User: The target is a putative bacterial pterin-4-alpha-carbinolamine dehydratase.

Target sequence: MHSLRNKRCLPCEGGVPKLSLEAAKAQIQHLSDGWQLNKDGTEIVGSFSFNDFHESMGFANAVAFVANTEGHHPVLSVAWASCEVRYWTHAIHGLSENDFICAAKIDALYEQYEAPPPVCAIA

Starting antibody Fv, numbered sequentially along each chain: VH: EVQLVESGGGLVQPGGSLRLSCAASGFTFSEHIMNWVRQAPGKGLEWVSYIQVINDDTYYADSVKGRFTISRDNAKNSLYLQMNSLRAEDTAVYYCARKAKSHDSNNNLKIEWYWGQGTLVTVSS VL: DIVMTQSPLSLPVTPGEPASISCRSSQSLVDLDGDNRLDWYLQKPGQSPQLLIYLGSNRESGVPDRFSGSGSGTDFTLKISRVEAEDVGVYYCMQSYVEYTFGQGTRLEIK

Folding the sequences together gives this model.
């Protein structure tokens, strides 16, 4: 019933279920096309494009906010006009639902970046 | 508005080759997985191939593996299908297609397909 | 791979009468959200397919309420309460649980 972006990450201390390759492939359908699963199903990597480094760093800081709120952190690679976001769950050496929850929230951030600004109606 | 316009279809003999093109507009082409889907006359839809965004990994239906090659040129907003060693069963309308992912008013993930008009490929002697 | 099986493949219907189309998948289409990743499309003559029902039962905006979808897991049904002339075409179910697979299509005709 509920989208990944509305879920909360589970604490990792008690162990989280490791997703099978099939389950990871099904979960990636919930993400934007910029996310890709690696060959062995242990990581997801999202690529996001921008116009300059100011925008790339602004996005990276917004991602950091999501990661801190959820208690689950990616590896970030920030270049002049791009940001790469890599998620995996270290404790299980693979992917958990938490990786996809955070990725979906990050997709929501990028959707806001791409949305055109509001247009004032002129009567 | 999303537009996908296929071209390059035509009549070809068995064993021949064709290259299909799809011109895309109305969206950021480079950020989307792109697909070819075909429909034989009087038959249902059959997925043919898709190409990934990040690493240009390509995927094919078993019926076309080794004969068809999908490719993209992000600078030209264009998708291609190189078809070699064509067979009579490859006769179909070929559609360029992409998924659009959005959330409805209840915040459910909705996946919708956008299609071009198609281009006809006929393989006959 | 997920196999999608539709029945019937041909469906002649008298105008004003109901129609029912079945779709069965080779495995459950329920994802981790609990949603059924099964959509219904209509391809009218000379047109590309258009979305009717998504997630098993949700009507797309602008689709008449005579169209309804039901079922879960592996068994799904599309119903048209009163068939009209504009409903002619080929109906497809499609899974979007892992990648995507179309059913064979059901050709609805007015008799």
């Amino acid at each position: 019933m509920h989208s990944l972006r509305n879920k909360r990450c589970l604490p990792c201390e008690g162990g989280v279920p490791k997703l099978s390759l099939e389950a990871a492939k099904a979960q990636i359908q919930h993400l934007s096309d910029g996310w890709q699963l690696n060959k062995d199903g242990t990581e997801i990597v999202g690529s996001f494009s921008f116009n300059d480094f100011h925008e790339s760093m602004g996005f990276a800081n917004a991602v950091a906010f999501v990661a801190n709120t959820e208690g689950h952190h990616p590896v970030l690679s920030v270049a002049w006009a791009s940001c790469e976001v890599r998620y995996w769950t270290h404790a299980i050496h693979g992917l958990s639902e938490n990786d996809f929850i955070c990725a979906a929230k990050i997709d929501a951030l990028y959707e806001q970046y791409e949305a055109p600004p509001p247009v004032c109606a002129i009567a | 508005e999303v537009q996908l316009v296929e071209s390059g279809g035509g009549l070809v003999q068995p064993g021949g080759s064709l290259r299909l093109s799809c011109a895309a507009s109305g969206f950021t082409f480079s950020e989307h997985i792109m697909n070819w889907v075909r429909q034989a006359p009087g038959k249902g839809l059959e997925w043919v191939s898709y190409i990934q965004v990040i690493n240009d990994d390509t995927y094919y239906a078993d019926s076309v593996k080794g004969r068809f090659t999908i490719s993209r040129d992000n600078a030209k907003n264009s998708l291609y299908l190189q078809m070699n060693s064509l067979r009579a069963e490859d006769t179909a309308v070929y559609y360029c297609a992409r998924k659009a992912k959005s959330h409805d008013s209840n915040n459910n993930l909705k996946i919708e397909w956008y299609w071009g008009q198609g281009t006809l490929v006929t393989v006959s002697s | 791979d997920i196999v999608m099986t539709q029945s019937p493949l041909s469906l002649p219907v008298t105008p004003g009468e109901p129609a029912s189309i079945s779709c069965r998948s080779s495995q459950s289409l329920v994802d981790l959200d609990g949603d059924n990743r099964l959509d219904w499309y209509l391809q009218k003559p000379g047109q590309s397919p258009q979305l009717l029902i998504y997630l098993g039962s949700n009507r797309e905006s602008g689709v008449p309420d005579r169209f309804s979808g039901s079922g879960s897991g592996t068994d799904f049904t599309l119903k048209i309460s009163r068939v009209e002339a504009e409903d002619v075409g080929v109906y497809y179910c499609m899974q979007s649980y892992v990648e995507y697979t179309f059913g064979q299509g059901t050709r609805l005709e007015i008799k």

Reply: The complex structures are predicted, and effects on binding are judged from those computed interfaces, not measured.

User: What happens with VH L109F plus VL D33L, V98P and E99L?

Reply: This design comes out far behind the start in the prediction. Originally, VL Asp33 in CDR-L1 forms a salt bridge with target Lys7, VH Leu109 rests against target His30, and VL Val98 against target Ala26. The variant has no reliable placement, so no single substitution can be blamed.

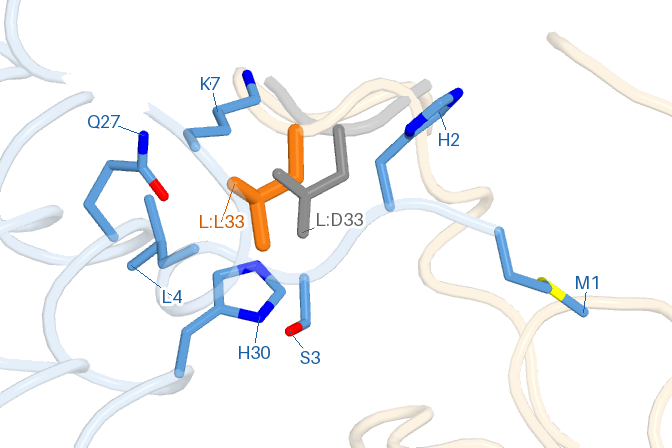
VL D33L near target Lys7 and His30, with the old side chain gray, the new orange and target residues blue. Only one of the repeated predictions is pictured each time, with dashes for its possible hydrogen bonds; the text follows the consensus of the predictions, so the two can differ.

User: What about VH E31K and H103K?

Reply: They are predicted to diminish binding. In the incumbent, VH Glu31 in CDR-H1 hydrogen-bonds to target Tyr110 near the like-charged Glu114, while VH His103 in CDR-H3 packs and hydrogen-bonds with target Arg5. Lysine facing that arginine might be repelled, but the new arrangement is too uncertain to tell.

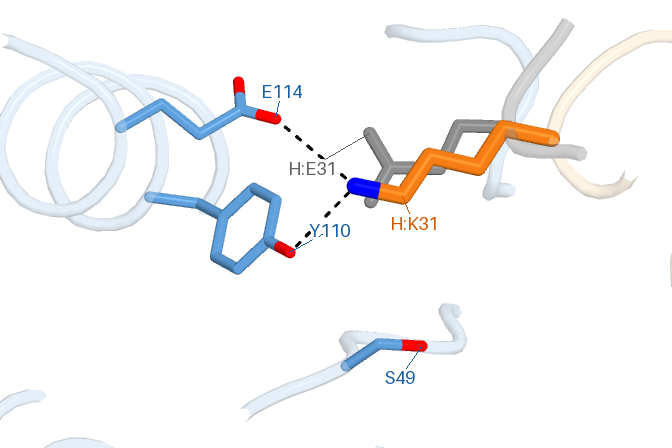
VH E31K with target Ser49, Tyr110 and Glu114.

User: And VH H103Q with VL V98L?

Reply: The pair comes out behind in the prediction. VH Gln103 only grazes target Arg5, losing histidine's hydrogen bond and packing. In CDR-L3, the longer VL Leu98 trades target Ala26 for Glu22 and Lys25. Either shift could contribute.

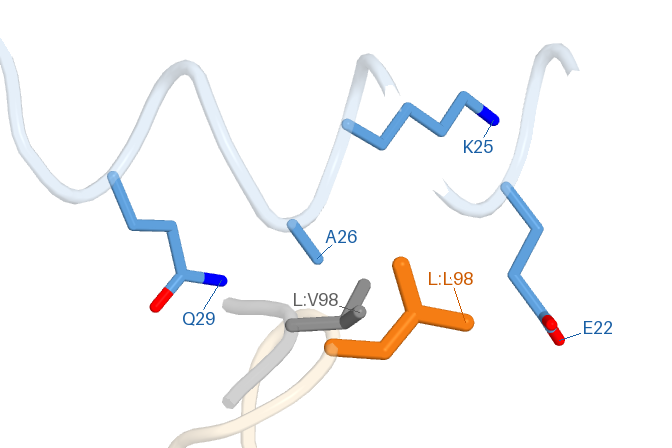
VL V98L with target Glu22, Lys25 and Ala26.

User: How do VH I54N and VL D33H fare?

Reply: They are predicted to diminish binding sharply. VH Ile54 in CDR-H2 normally lies against Gln36 and Ser47 on the target's strands. Asparagine offers less nonpolar surface, and VL His33 lacks aspartate's negative charge, but without a dependable model the cause stays open.

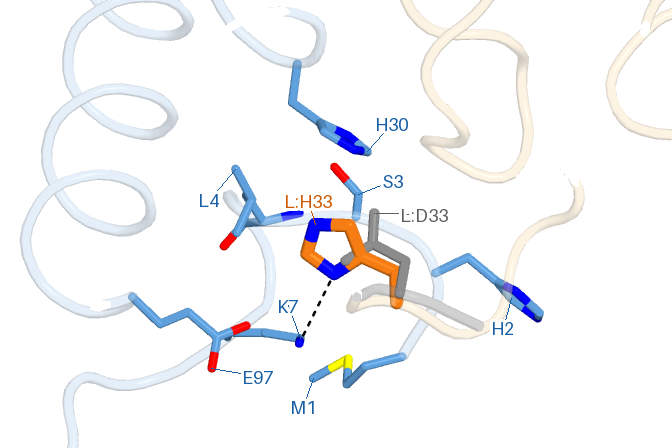
VL D33H near target His2, Lys7 and His30.

User: What of VH I33T and VL D31E?

Reply: This design also falls far behind in the prediction. The incumbent's VH Ile33 packs against target Asp33, and its VL Asp31 hydrogen-bonds to target His30. A smaller side chain at the former or a longer one at the latter may spoil the fit, though no trustworthy arrangement emerges.

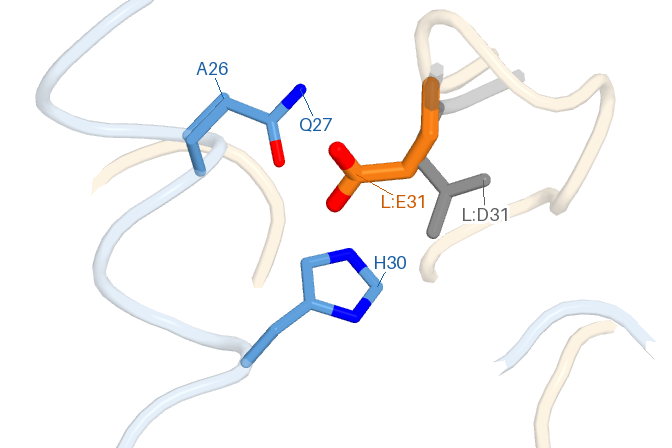
VL D31E with target Ala26, Gln27 and His30.

User: And VH I33K with VL E99S?

Reply: Predicted binding diminishes. VH Lys33 keeps the backbone hydrogen bond and packing with target Asp33 but gains no salt bridge. VL Ser99 loses glutamate's faint contact with target Gln29, and VL Gln27 loses its hydrogen bond to target Glu22.

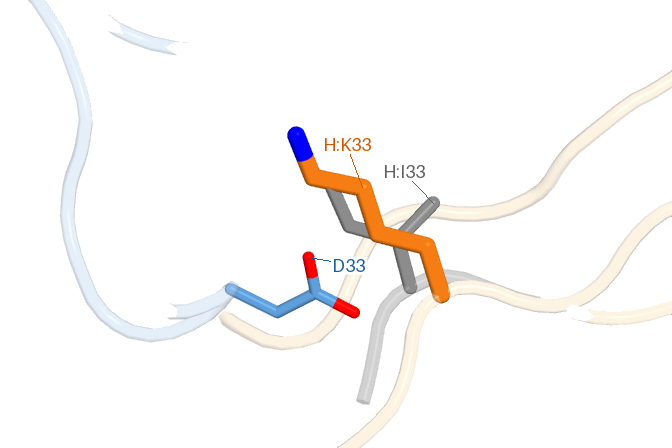
VH I33K with target Asp33.

User: What do VH E31K and VL R37W do?

Reply: They come out far ahead in the prediction, and this design becomes the incumbent. VH Lys31 still hydrogen-bonds to target Tyr110 and replaces the like-charge encounter with a salt bridge to target Glu114. In CDR-L1, VL Arg37 scarcely reached target His30, whereas tryptophan's broad ring covers both Gln29 and His30. VH His32 and Asn107 also gain contacts, although some packing on target His30 is lost elsewhere. The substitutions share the credit, and the result casts suspicion on VH H103K in the earlier pairing.

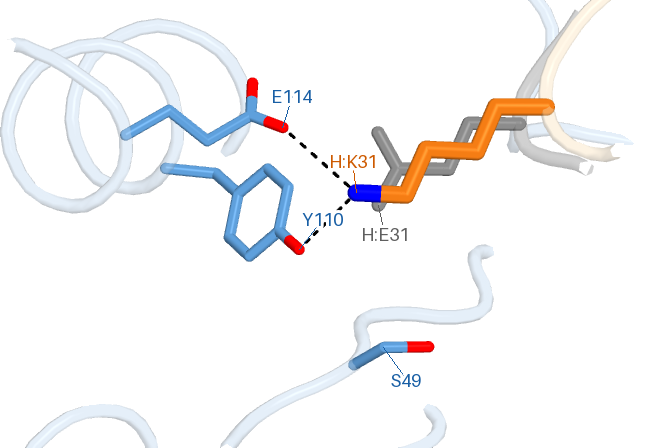
VH E31K with target Tyr110 and Glu114.

User: From there, what about VH H103Q and VL L32Y?

Reply: Binding is predicted to diminish greatly. VH His103, the partner of target Arg5, is replaced again, and tyrosine may be too bulky where VL Leu32 nestles against target Leu19 and Gln27. Both explanations are tentative, since the variant cannot be placed reliably.

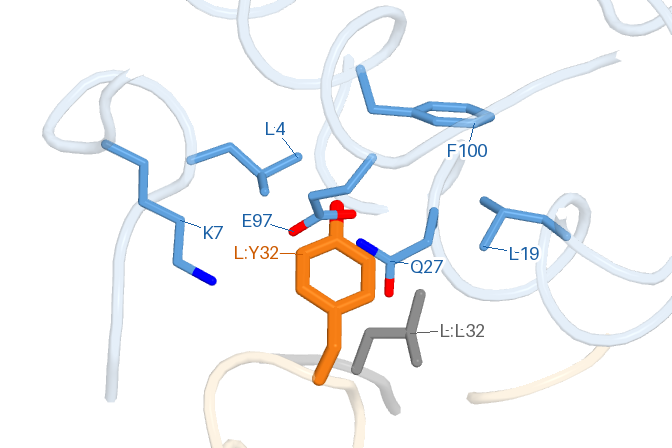
VL L32Y, laid onto the incumbent's pose, near target Leu19 and Gln27.

User: And VH N106L with VL Y97L?

Reply: The prediction is essentially unchanged, so the incumbent stays. VH position 106 only brushes target Asn6 either way. VL Leu97 keeps tyrosine's packing on target Ala26 but loses Glu22, suggesting the ring is dispensable.

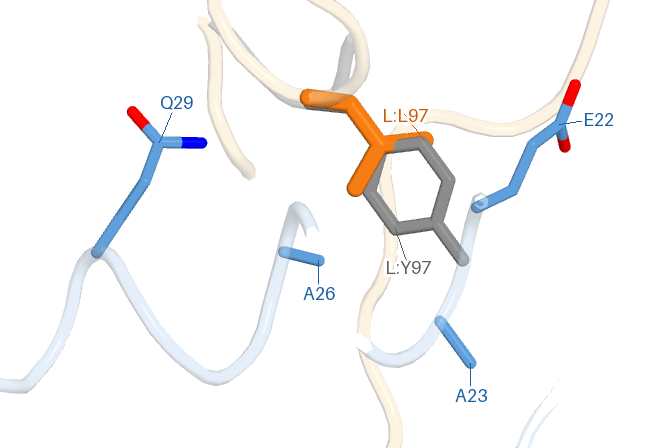
VL Y97L with target Glu22 and Ala26.

User: How about VH S102T and VL D33A?

Reply: These are predicted to boost binding, and both carry forward. VH position 102 has no lasting target contact before or after. VL Asp33 paired with target Lys7 but also sat near the negative target Glu97. Alanine gives up both attraction and repulsion, and its backbone hydrogen-bonds to target His2, while neighboring VL Leu32 and Asp35 gain hydrogen bonds. The salt bridge appears expendable.

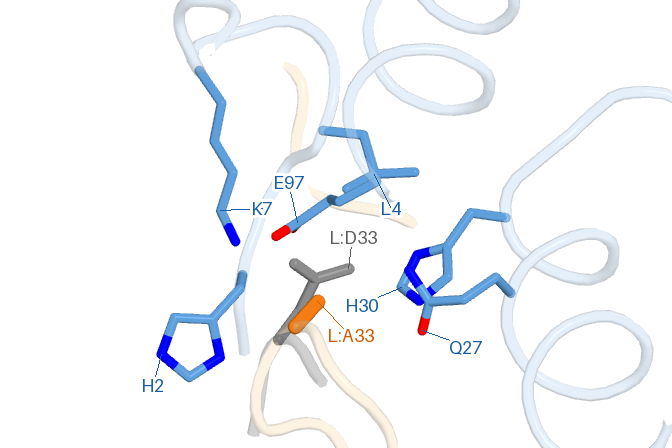
VL D33A with target His2, Lys7 and Glu97.

User: What follows from VL Y54F and Y97H?

Reply: The design comes out behind the incumbent in the prediction. VL Tyr54, a framework residue, packs against target Met1, which phenylalanine hardly reaches. VL His97 keeps target Ala26 and adds a backbone hydrogen bond to Gln29, but VH Asn106 loses one to target Asn6. The losses may outweigh the gain.

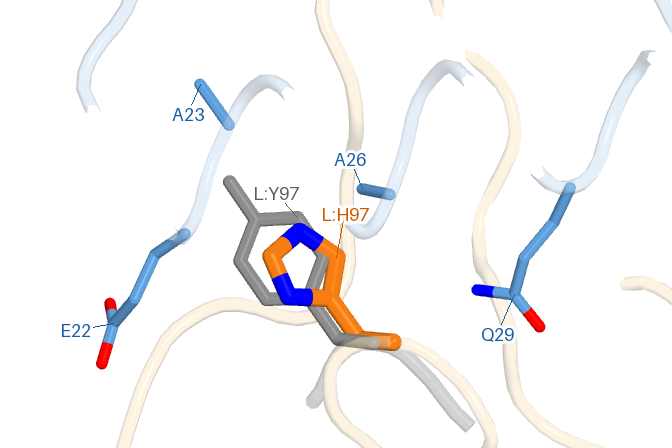
VL Y97H with target Ala26 and Gln29.

User: And VL Y54L with E99G?

Reply: They are predicted to diminish binding. VL Leu54 loses target Met1. VL Gly99 makes a backbone hydrogen bond to target Gln29 but forfeits the salt bridge that glutamate forms with target Lys25 in the incumbent. Despite gains elsewhere, the bridge from VH Lys101 to target Asp33 also disappears.

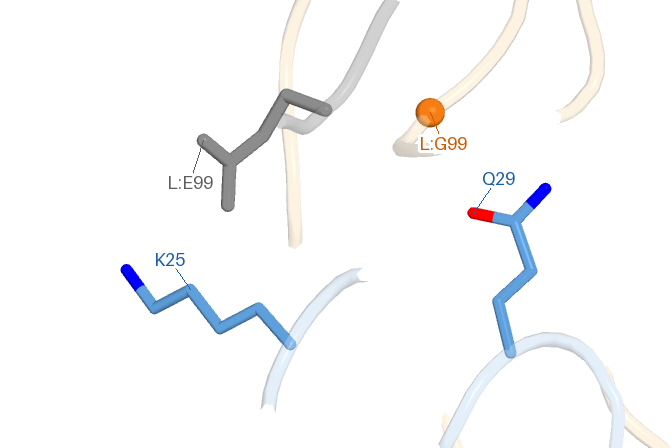
VL E99G with target Lys25 and Gln29.

User: What about VH Q52H and VL Y97I?

Reply: They come out about level in the prediction, leaving the incumbent in place. VH His52 keeps glutamine's packing on target Gln36 and adds hydrogen bonds to the backbone of target Asp33 and Trp35. VL Ile97 still covers target Ala26. Hydrogen bonds lost by VH Ile54 and VL Gln27 may cancel the gains.

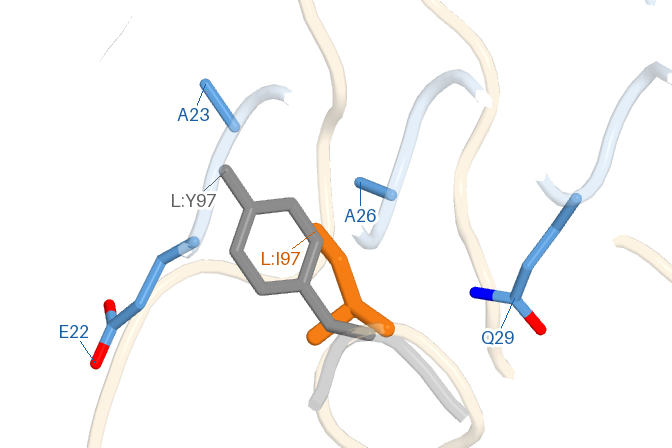
VL Y97I with target Glu22 and Ala26.

User: And VH K99R with L109I, both in CDR-H3?

Reply: This pair falls behind in the prediction. VH Arg99 hydrogen-bonds to target Gln29 just as lysine does, and VH Ile109 packs on target His30, which leucine only skims. These contacts do not explain the setback.

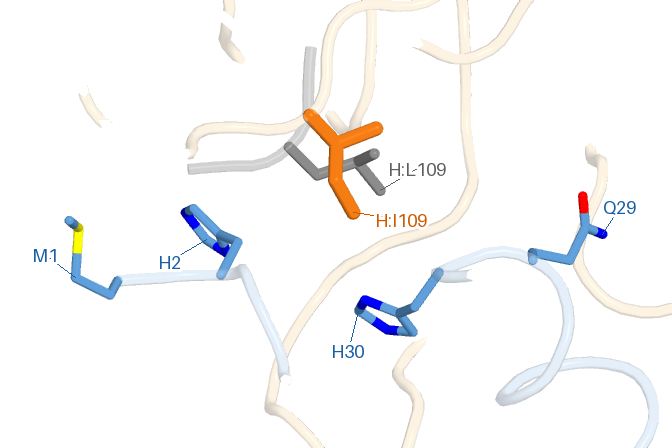
VH L109I with target Met1, Gln29 and His30.

User: How do VH Q52N and K99Y compare?

Reply: They come out far behind in the prediction. VH Asn52 still lies against target Gln36, but VH Tyr99 loses lysine's hydrogen bond to target Gln29. VH Lys101 and Asn106 lose hydrogen bonds too, so the rigid ring may be disturbing CDR-H3.

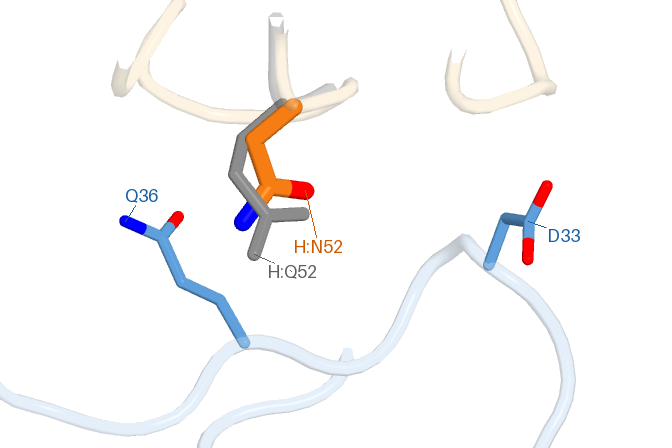
VH Q52N with target Asp33 and Gln36.

User: What about VH Q52E and K110E with VL L32V and A33L?

Reply: Together they are predicted to boost binding, giving a new incumbent. VL Leu33 keeps alanine's backbone hydrogen bond and adds packing against target His2, Leu4, Lys7 and His30, plausibly filling vacant space. The smaller VL Val32 retains target Leu19 and Gln27, though it loses Glu97 and a backbone hydrogen bond. VH Glu52 still packs on target Gln36, and VH position 110 remains without steady contact. No substitution is isolated, but leucine at VL 33, also present in the first design, evidently can fit in this setting.

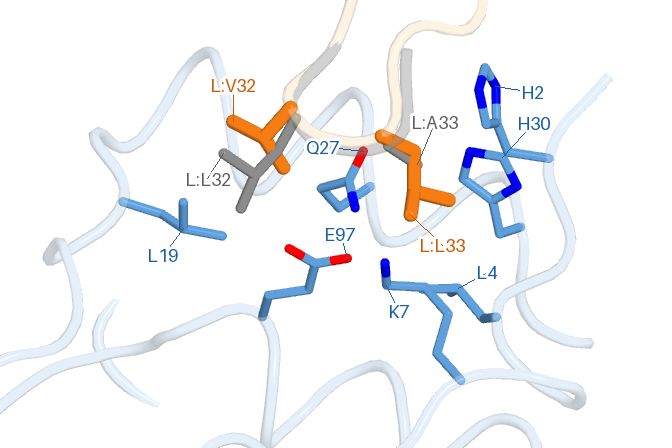
VL A33L and L32V with target His2, Leu4, Lys7, Leu19, Gln27 and His30.

User: Which design is best overall?

Reply: That last one, which comes out far ahead of the start in the prediction, with a confidently modelled interface. It carries VH E31K, Q52E, S102T and K110E, and VL L32V, D33L and R37W.

Final sequence: VH: EVQLVESGGGLVQPGGSLRLSCAASGFTFSKHIMNWVRQAPGKGLEWVSYIEVINDDTYYADSVKGRFTISRDNAKNSLYLQMNSLRAEDTAVYYCARKAKTHDSNNNLEIEWYWGQGTLVTVSS VL: DIVMTQSPLSLPVTPGEPASISCRSSQSLVDVLGDNWLDWYLQKPGQSPQLLIYLGSNRESGVPDRFSGSGSGTDFTLKISRVEAEDVGVYYCMQSYVEYTFGQGTRLEIK

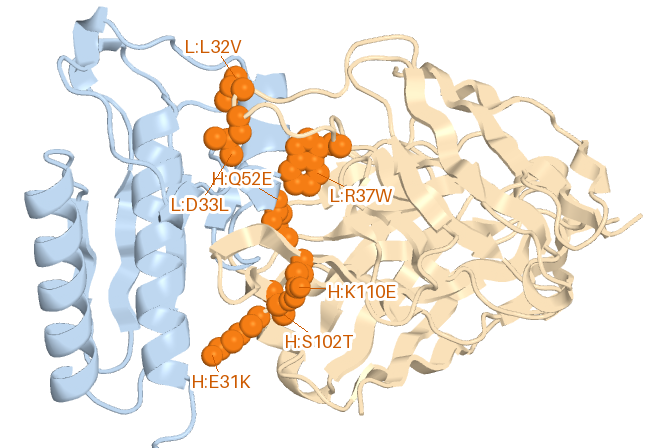
The final complex, with the target pale blue, the binder pale orange and side chains differing from the start as orange spheres.

User: What does this target want from a binder?

Reply: The predictions favor nonpolar cover over the target's N-terminus and nearby helical residues: leucine at VL 33, a modest aliphatic side chain at VL 32, tryptophan at VL 37 over target Gln29 and His30, and tyrosine at VL 54 against target Met1. They also favor complementary charges, with VH Lys31 facing target Glu114, VH Lys101 facing target Asp33, and VL Glu99 facing target Lys25.

VH Ile33, Ile54, Lys99 and His103 and VL Asp31 look worth keeping, since every design replacing them falls behind, while VH 52 and VL 97 accept several side chains. The models argue against an acid beside target Glu114 or Glu97, and against a bulky ring at VL 32 or VH 99. Because substitutions always come in groups, each preference remains an inference.